Target, a DUF493 domain-containing protein from Gammaproteobacteria: MHLNEELWEFPCEFPLKVMGPSEAPLQTIFGAIINKYLPEFDPSTLGIKKSRTGKHQSVTATLWVTDKKQVLGLYEDLAAHQENSSDISLVL

Starting antibody Fv, with the heavy chain (HC) and light chain (LC) each numbered sequentially: VH: EVQLVESGGGLVQPGGSLRLSCAASGFSLDELNMHWVRQAPGKGLEWVAYIIVVVQLRYYADSVKGRFTISADTSKNTAYLQMNSLRAEDTAVYYCARFLQLFLPNLKENTYWGQGTLVTVSS VL: DIQMTQSPSSLSASVGDRVTITCRASQSIDDSFAWYQQKPGKAPKLLIYSTTRRASGVPSRFSGSRSGTDFTLTISSLQPEDFATYYCQQLSYDTPFTFGQGTKVEIK

Structure prediction before any mutation:
């Protein structure tokens, strides 16, 4: 299976955002998922923002992806984590 | 040529159901993220639902949660919005749109919107 | 829910004018923020995403910026094809991904 080649030109920048409760270890979770597909990615570069009340956070990565397996794997692992815990409330 | 075409709108009584379709042509839906956005007559835009098609991950606005279901059938290259327990305030033009996950800077066109389909919920 | 309040709700301007539209978030949000243009009877068109980035094919007279919770769309020199309604949208922390109520830009 391949991505629709008309919409994707690899290599490319791939922005990806994960959202959830502020107390969830999202940097660790997201960083580990990213490193599974992009081993040289440095999780300390993740852009972390918290809502004014401190109850919500968003963690943003801008990834350099080289093939469709990376994109599909990222979505699959994020979806699996969201289905199995309350750490992730939204993937964007 | 890339197209999104909505269908299935019409007049329905409160409490009724409709299924909207968003047929894609010129590209495959199975690797795309789809939104439904609605616009009541003379009013602004309201986000309704979002699906990550490849993993069937779905999100809804609170106003429709429990009543509407977003889905996609990749064998028919079509996304759907099943609307149950319809209310007068659901009256709107409904757009399907491929956007936002297409913030990828290498894509030539990062949004496509259908023409919209009108849903009228009235006694 | 995060409310997005646009101002003004409408304005009249002439070709060549500099136009500024503001969208204020009801709380702090991240940079996942977009501007859309909609002409009567048409679907919306993306102008700006990620607060400042122009979508493909959007003229350079359109620019986006932010200061705190205030997001601004600027049209540096209004053209005849720019008379439309403009909407902002936030896609931050949680659903719903709320839009502003719109700003109608009319010919003077």
């Amino acid at each position: 299976m391949h991505l629709n080649e008309e919409l994707w030109e690899f290599p490319c920048e791939f922005p990806l955002k994960v959202m959830g409760p502020s107390e969830a270890p999202l940097q660790t979770i997201f960083g580990a998922i990213i490193n599974k597909y992009l081993p040289e990615f440095d999780p300390s570069t993740l852009g972390i923002k918290k809502s004014r009340t401190g109850k919500h956070q968003s963690v943003t990565a801008t990834l350099w992806v080289t093939d469709k397996k990376q994109v599909l794997g990222l979505y699959e692992d994020l979806a699996a984590h969201q289905e199995n815990s309350s750490d992730i409330s939204l993937v964007l | 040529e890339v197209q999104l075409v909505e269908s299935g709108g019409g007049l329905v009584q409160p409490g009724g159901s409709l299924r909207l379709s968003c047929a894609a042509s010129g590209f495959s839906l199975d690797e795309l993220n789809m939104h439904w956005v609605r616009q009541a007559p003379g009013k602004g835009l309201e986000w309704v639902a979002y699906i990550i098609v490849v993993v069937q991950l779905r999100y809804y606005a609170d106003s429709v949660k429990g009543r509407f279901t977003i889905s996609a059938d990749t064998s028919k290259n079509t996304a759907y919005l099943q609307m149950n327990s319809l209310r007068a305030e659901d009256t709107a033009v409904y757009y399907c749109a491929r956007f936002l996950q297409l913030f990828l800077p290498n894509l030539k066109e990062n949004t496509y919107w259908g023409q919209g389909t009108l849903v009228t919920v009235s006694s | 829910d995060i409310q997005m309040t646009q101002s003004p709700s409408s304005l009249s301007a002439s070709v060549g004018d500099r136009v500024t539209i503001t969208c204020r978030a009801s709380q702090s949000i991240d940079d996942s923020f977009a501007w859309y243009q909609q002409k009567p009877g048409k679907a919306p068109k993306l102008l700006i995403y990620s607060t400042t980035r122009r979508a493909s094919g959007v003229p350079s007279r359109f620019s986006g910026s932010r200061s705190g919770t205030d997001f601004t769309l600027t049209i540096s020199s209004l053209q005849p094809e720019d008379f439309a309604t403009y909407y902002c949208q936030q896609l931050s922390y949680d659903t719903p991904f709320t839009f502003g109520q719109g700003t109608k830009v009319e010919i003077k």

All structures and effects on binding described here are computed by a predictive model, not measured in the lab.

## Mutant 1

The mutations are HC Ser28 to Thr, HC Glu31 to Phe, LC Leu91 to Ile and LC Asp94 to Arg. HC Glu31 hydrogen-bonds to the target's backbone at Leu3 and Asn4, and LC Leu91 contacts target Lys17 and Leu92. The other two contribute little contact.

Predicted binding is essentially unchanged, so the starting design remains the running best. LC Arg94 gains a hydrogen bond to target His56, but HC Phe31 only grazes the target and LC Ile91 loses target Leu92. Gains and losses may cancel.

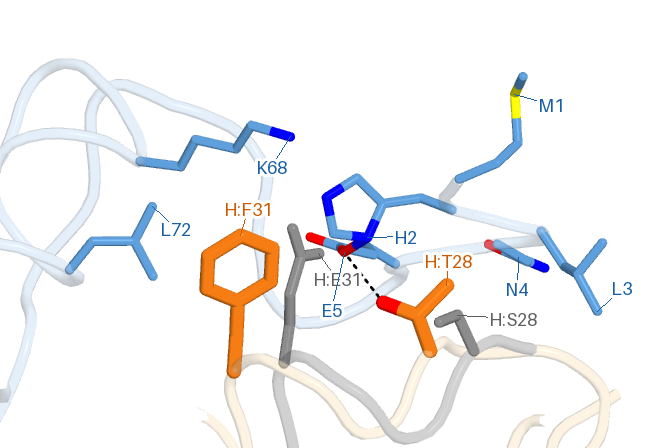
HC Glu31 to Phe and Ser28 to Thr near target Leu3, Asn4 and Glu5, with old side chains gray, new ones orange and target residues blue. The close-ups each come from a single predicted structure, whose polar contacts are dashed; the discussion ignores those that don't recur across predictions.

## Mutant 2

LC Ser28 to Leu is paired with LC Ser92 to His. The first serine brushes target Arg52, and the second target Lys17 and Met19.

The mutant ranks worse. LC His92 meets target Lys49, while LC Leu28 finds no steady partner. LC Asp30 loses its hydrogen bond to target Ser58 and some HC packing disappears, suggesting that the larger residues disturb the fit.

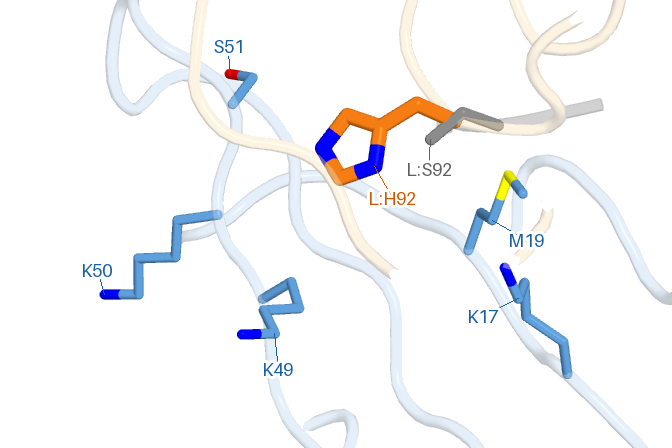
LC Ser92 to His beside target Lys17, Met19 and Lys49.

## Mutant 3

HC Leu32 to Trp enlarges a CDR-H1 residue that rests on target Leu7.

Computed binding goes down. The tryptophan reaches only the same leucine, and HC Tyr59 stops packing against target Gln82. The added bulk may nudge the antibody out of position.

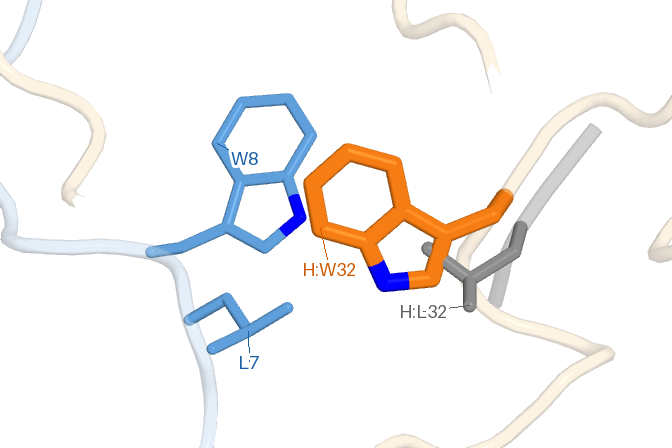
HC Leu32 to Trp next to target Leu7 and Trp8.

## Mutant 4

This mutant combines HC Glu31 to Leu, HC Leu107 to Phe, HC Glu109 to Tyr and LC Ser32 to Asp. HC Glu31 binds the target's N-terminal backbone, HC Leu107 lies on target Leu7, HC Glu109 has no steady partner, and LC Ser32 hydrogen-bonds to target Lys17.

It is a better predicted binder and becomes the running best. HC Leu31 settles against target Trp8, Leu72 and Lys68, a largely nonpolar surface, and LC Asp32 forms a salt bridge with target Lys17. HC Phe107 keeps the old contact, and HC Tyr109 makes none. The new packing and the charge pair are both plausible causes, but neither is tested alone.

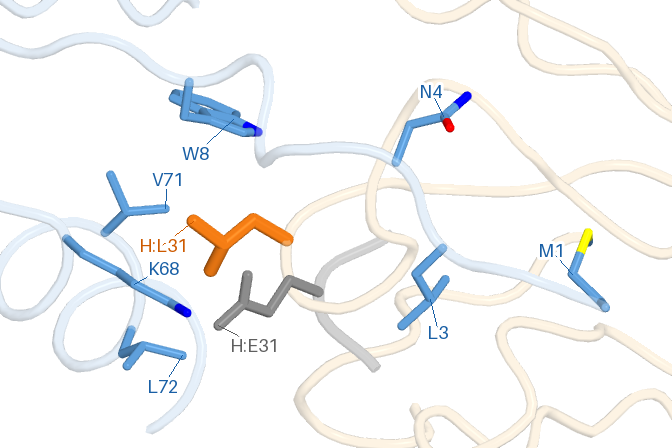
HC Glu31 to Leu among target Leu3, Trp8, Lys68 and Leu72.

## Mutant 5

HC Leu31 to Tyr comes with HC Ile52 to Leu. The former sits against target Trp8, Lys68 and Leu72, and the latter, in CDR-H2, against target Tyr75 and Val91.

The pair is predicted to weaken binding. HC Leu52 keeps the same partners, but HC Tyr31 leaves target Trp8 and Lys68 to hydrogen-bond with the backbone of target His2 and Leu3. The ring may fit the leucine's site poorly, though either mutation could be responsible.

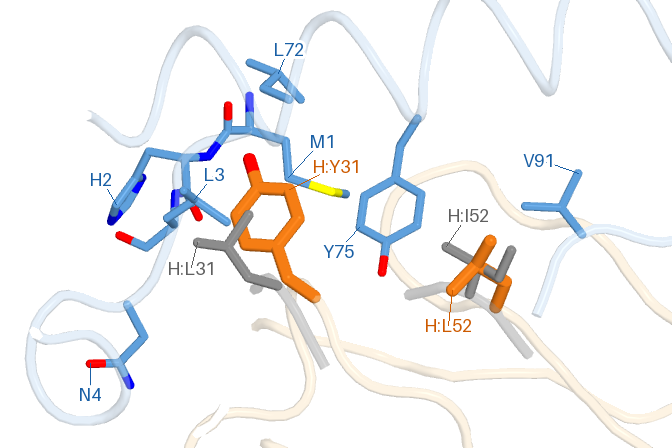
HC Leu31 to Tyr and Ile52 to Leu, with target His2, Leu3, Leu72, Tyr75 and Val91.

## Mutant 6

Two mutations fall in CDR-H3: HC Leu104 to Phe and HC Asn106 to Ser. The leucine contacts target Trp8, while the asparagine only skims target Leu7 and Glu9.

The ranking hardly moves, and mutant 4 stays the running best. HC Phe104 lies on target Leu7 instead, and HC Ser106 has no steady contact. Swapping one hydrophobic contact for another seems an even trade.

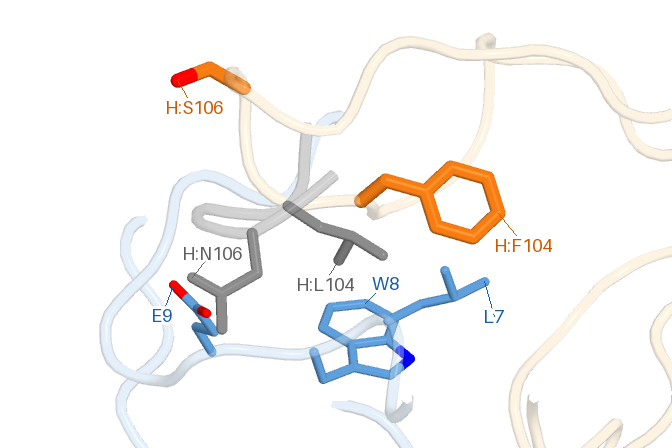
HC Leu104 to Phe and Asn106 to Ser near target Leu7, Trp8 and Glu9.

## Mutant 7

HC Leu57 to Trp alters a CDR-H2 residue lying between the target's helix, at Ala79 and Gln82, and its C-terminal strand, at Val91.

Predicted binding is reduced. The tryptophan adds target Leu78, but nearby HC Tyr59 loses its hydrogen bonds to target Gln82 and the Val91 backbone. The large ring probably displaces a neighbor worth more than the extra packing.

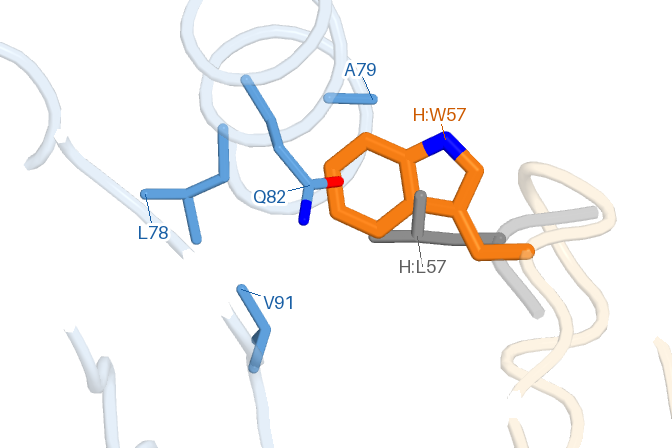
HC Leu57 to Trp against target Leu78, Ala79, Gln82 and Val91.

## Mutant 8

The mutations are HC Leu32 to Val and LC Ile29 to Phe. In the running best, the leucine just grazes target Trp8, and the isoleucine, in CDR-L1, has no steady target contact.

Computed binding goes up, making this the running best. The pose shifts, and LC Phe29 lies across the target's sheet, touching Met19, Lys49 to Ser51, and His56 to Ser58. LC Leu91 also gains packing on target Lys17 and Met19, although LC Asp30 loses its hydrogen bond to target Ser58. The broadly supported ring is the likelier cause, but HC Val32, itself out of contact, may help permit the shift.

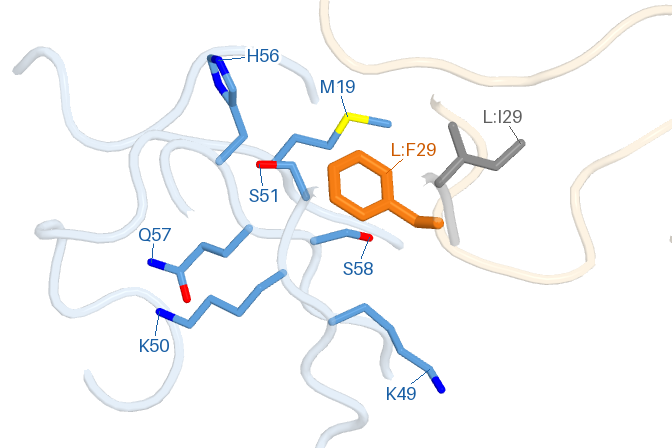
LC Ile29 to Phe with target Met19, Lys49 to Ser51, and His56 to Ser58.

## Mutant 9

HC Phe99 to Met changes a CDR-H3 residue with no steady hold on the target.

This mutant ranks better and takes over as the running best. The methionine has no steady contact either, but HC Arg98 now packs against target Leu7, HC Phe103 against target Leu92, and the backbone of HC Leu31 hydrogen-bonds to target Trp8. The effect appears indirect, perhaps because a slimmer, flexible side chain lets the loops settle.

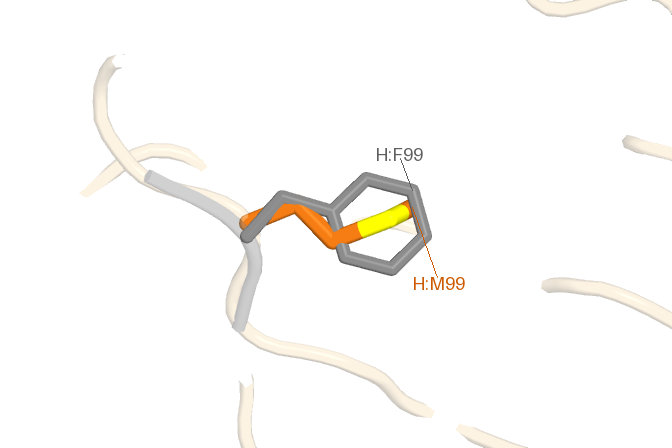
HC Phe99 to Met, with no target residue close enough to be drawn.

## Mutant 10

HC Val54 to Ala, HC Arg98 to Tyr, HC Leu104 to Phe and LC Asp30 to Gln are made together. In order, the old residues touch target Leu72 and Tyr75; Leu7; Pro15 to Lys17; and Lys49.

Predicted binding stays about level, and the mutant is not kept. HC Phe104 extends to target Thr60 and Leu92, and HC Tyr98 retains target Leu7. HC Ala54 and LC Gln30 largely let go, and HC Phe103 loses target Leu92, so the changes may offset each other.

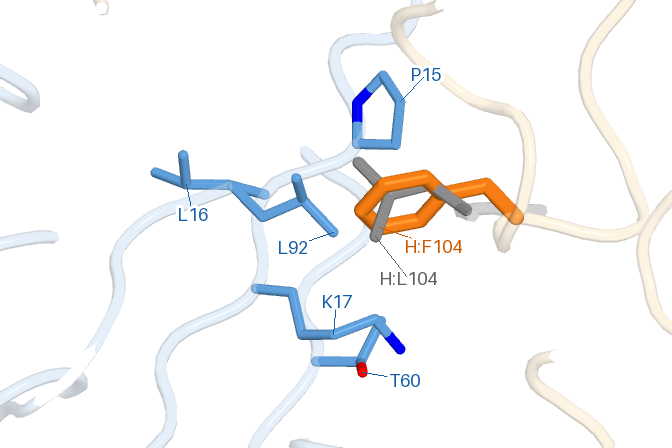
HC Leu104 to Phe beside target Pro15, Leu16, Lys17, Thr60 and Leu92.

## Mutant 11

Here the mutations are HC Val55 to Leu, HC Tyr59 to Met, HC Asn106 to His and LC Phe97 to Ile. HC Val55 rests on the target's helix at Tyr75, Glu76 and Ala79. HC Tyr59 hydrogen-bonds to target Gln82 and Val91, HC Asn106 does so to target Glu13, and LC Phe97 covers target Leu92.

The result is a far poorer predicted binder, which the model cannot place reliably. Methionine cannot replace the tyrosine's hydroxyl, a likely cost, but all four mutations alter existing contacts.

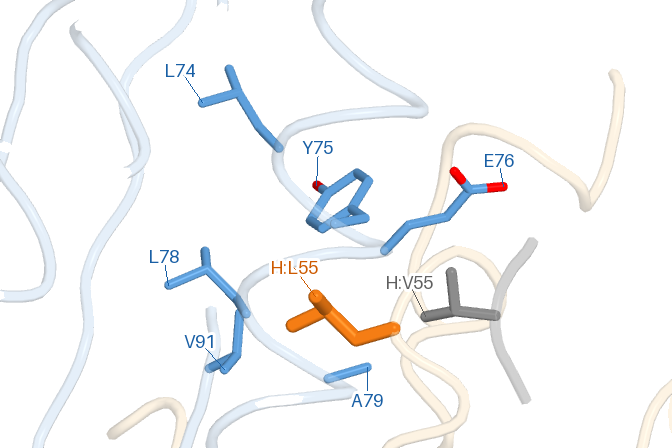
HC Val55 to Leu, overlaid on the earlier design's pose, near target Tyr75, Glu76 and Ala79.

## Mutant 12

HC Val54 to Pro replaces a CDR-H2 residue touching target Leu72 and Tyr75.

Computed binding holds roughly steady, leaving mutant 9 as the running best. Proline keeps target Tyr75, while its own contact with target Leu72 and that of HC Phe103 with target Leu92 are lost. The position seems to tolerate another compact nonpolar residue.

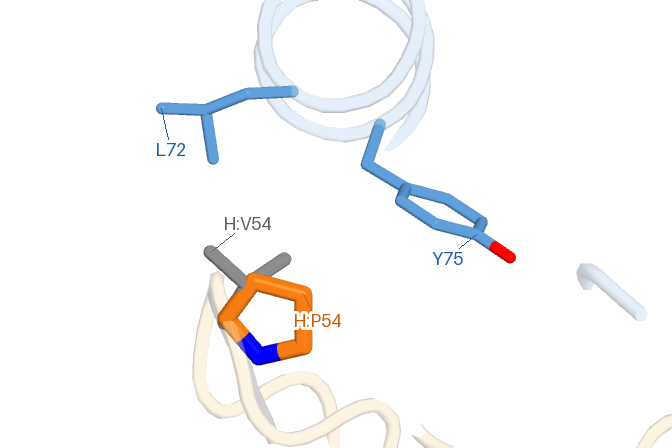
HC Val54 to Pro beside target Leu72 and Tyr75.

## Mutant 13

HC Leu104 to Phe is now made alone. The leucine lies along the target strand at Pro15, Leu16 and Lys17.

The mutant ranks worse. The ring reaches target Thr60 but loses Leu16, and HC Asn33 gains a hydrogen bond to target Tyr75. These contacts do not clearly explain the drop. In mutants 6 and 10, the accompanying mutations or a different pose may have hidden the cost.

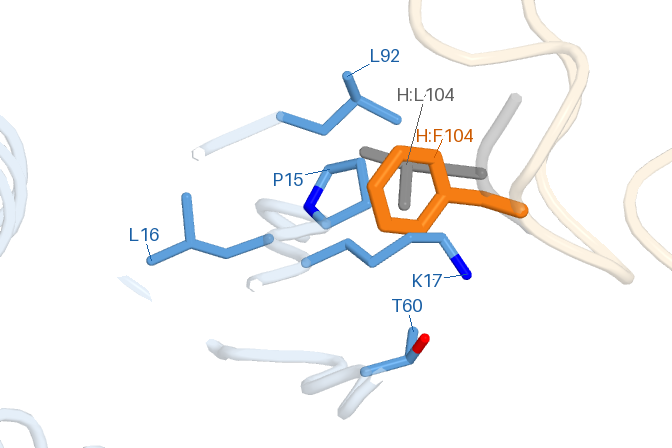
HC Leu104 to Phe with target Pro15, Leu16, Lys17 and Thr60.

## Mutant 14

LC Ser92 to Met and LC Tyr93 to Leu are neighbors in CDR-L3. The serine brushes target Met19, and the tyrosine packs against target Ser51 and His56.

Computed binding falls sharply. LC Leu93 contacts target Met19 instead, LC Met92 adds nothing, and LC Thr69 loses target Arg52. Removing the aromatic ring may loosen this end of the interface, though enlarging LC Ser92 also accompanied a decline in mutant 2.

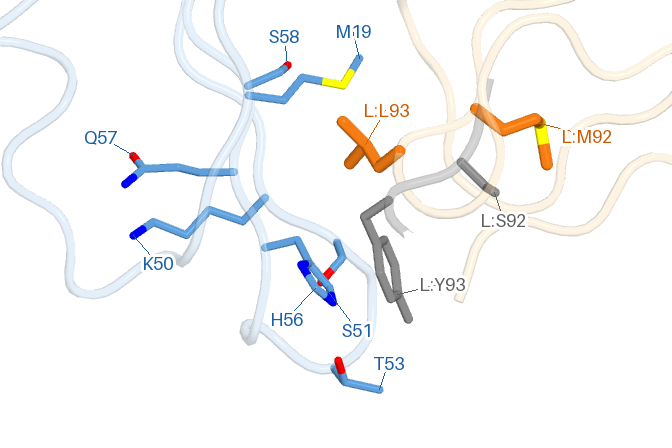
LC Tyr93 to Leu and Ser92 to Met near target Met19, Ser51 and His56.

## Mutant 15

HC Asn106 to Ser is combined with HC Lys108 to Asp. The asparagine hydrogen-bonds to target Glu13, and the lysine has no steady partner.

These mutations are predicted to weaken binding. Neither new residue holds the target, and HC Gln101 loses target Pro15. The same serine was tolerated in mutant 6, when the asparagine had little contact, so the lost hydrogen bond may matter. The charge reversal near the target's acidic N-terminal region could also contribute.

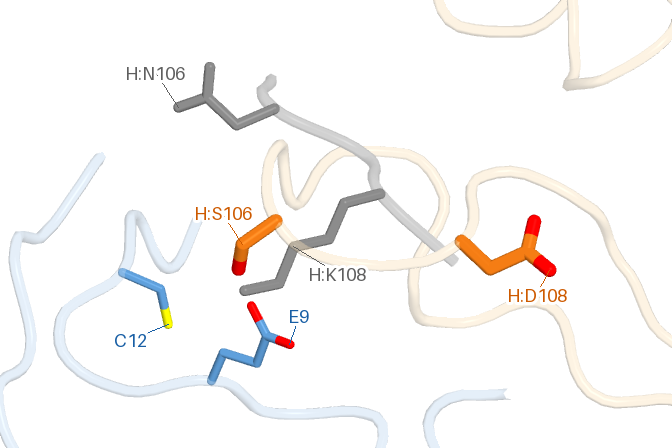
HC Asn106 to Ser and Lys108 to Asp, with the old binder overlaid on the new pose, near target Glu9 and Cys12.

## Mutant 16

The mutations are HC Gly26 to Tyr and HC Tyr50 to Trp. The glycine forms a backbone-to-backbone hydrogen bond with target Glu5. The tyrosine lies on target Leu90 and Leu92 and hydrogen-bonds to the Val91 backbone.

Predicted binding is greatly reduced. HC Trp50 still covers the strand, but both hydrogen bonds are gone, and HC Tyr26 only grazes the target. Bulk apparently cannot substitute for these polar contacts, though the share of each mutation is unknown.

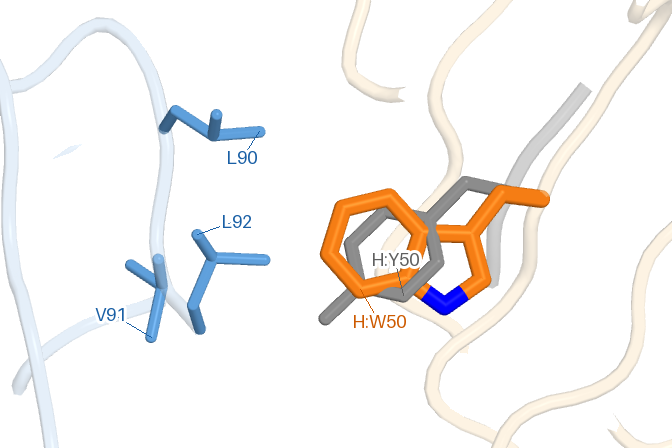
HC Tyr50 to Trp against target Leu90, Val91 and Leu92.

## Mutant 17

HC Leu31 to Phe, HC Tyr59 to Leu, HC Pro105 to Phe and LC Phe29 to Tyr are combined. HC Leu31 touches target Trp8, Lys68 and Val71, and HC Tyr59 bonds to target Gln82 and Val91. HC Pro105 meets target Pro15 and Thr60, and LC Phe29 spans the sheet around target Met19 and His56.

The mutant ranks far worse, with no dependable pose to inspect. As in mutant 11, HC Tyr59 is lost, which points to its importance without isolating it.

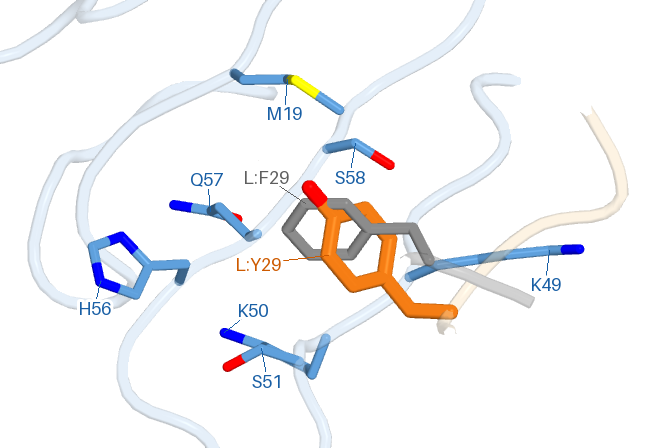
LC Phe29 to Tyr with target Met19, Lys49 to Ser51, and His56 to Ser58.

## Overall design and target preferences

The overall best is mutant 9, which ranks far better than the start and has a confidently predicted interface. It carries HC Leu31, Val32, Met99, Phe107 and Tyr109, and LC Phe29 and Asp32.

Final sequence: VH: EVQLVESGGGLVQPGGSLRLSCAASGFSLDLVNMHWVRQAPGKGLEWVAYIIVVVQLRYYADSVKGRFTISADTSKNTAYLQMNSLRAEDTAVYYCARMLQLFLPNFKYNTYWGQGTLVTVSS VL: DIQMTQSPSSLSASVGDRVTITCRASQSFDDDFAWYQQKPGKAPKLLIYSTTRRASGVPSRFSGSRSGTDFTLTISSLQPEDFATYYCQQLSYDTPFTFGQGTKVEIK

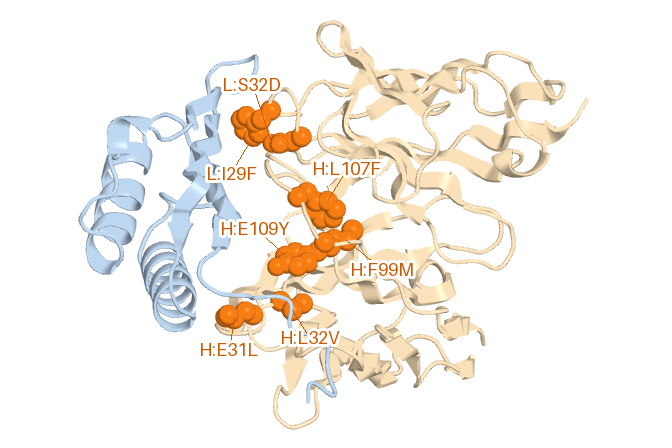
The whole final complex, with the target pale blue, the binder pale orange and side chains that differ from the start as orange spheres.

The predictions favor tyrosines at HC 50 and 59, which both cover the target's C-terminal strand and hydrogen-bond to its Val91 backbone. Along the target's helix, from Leu72 to Ala79, they favor modest nonpolar residues at HC 52, 54, 55 and 57. Leucine suits HC 31, against target Trp8 and Val71, and HC 104, against target Pro15 to Lys17. HC Asn106 supplies a polar partner for target Glu13, and flexible HC Met99 seems to help indirectly.

On the LC side, the favored features are aromatic rings at 29 and 93 over the sheet around target Ser51 and His56, a small residue at 92, and an aspartate at 32 facing target Lys17. Several of these preferences rest on grouped mutations.

The predictions argue against tryptophan at HC 32 or 57, phenylalanine alone at HC 104, and mutations that sacrifice the hydrogen bonds of HC Gly26, Tyr50 or Tyr59. Extra bulk looks most promising where it creates a contact that was missing, as at LC 29.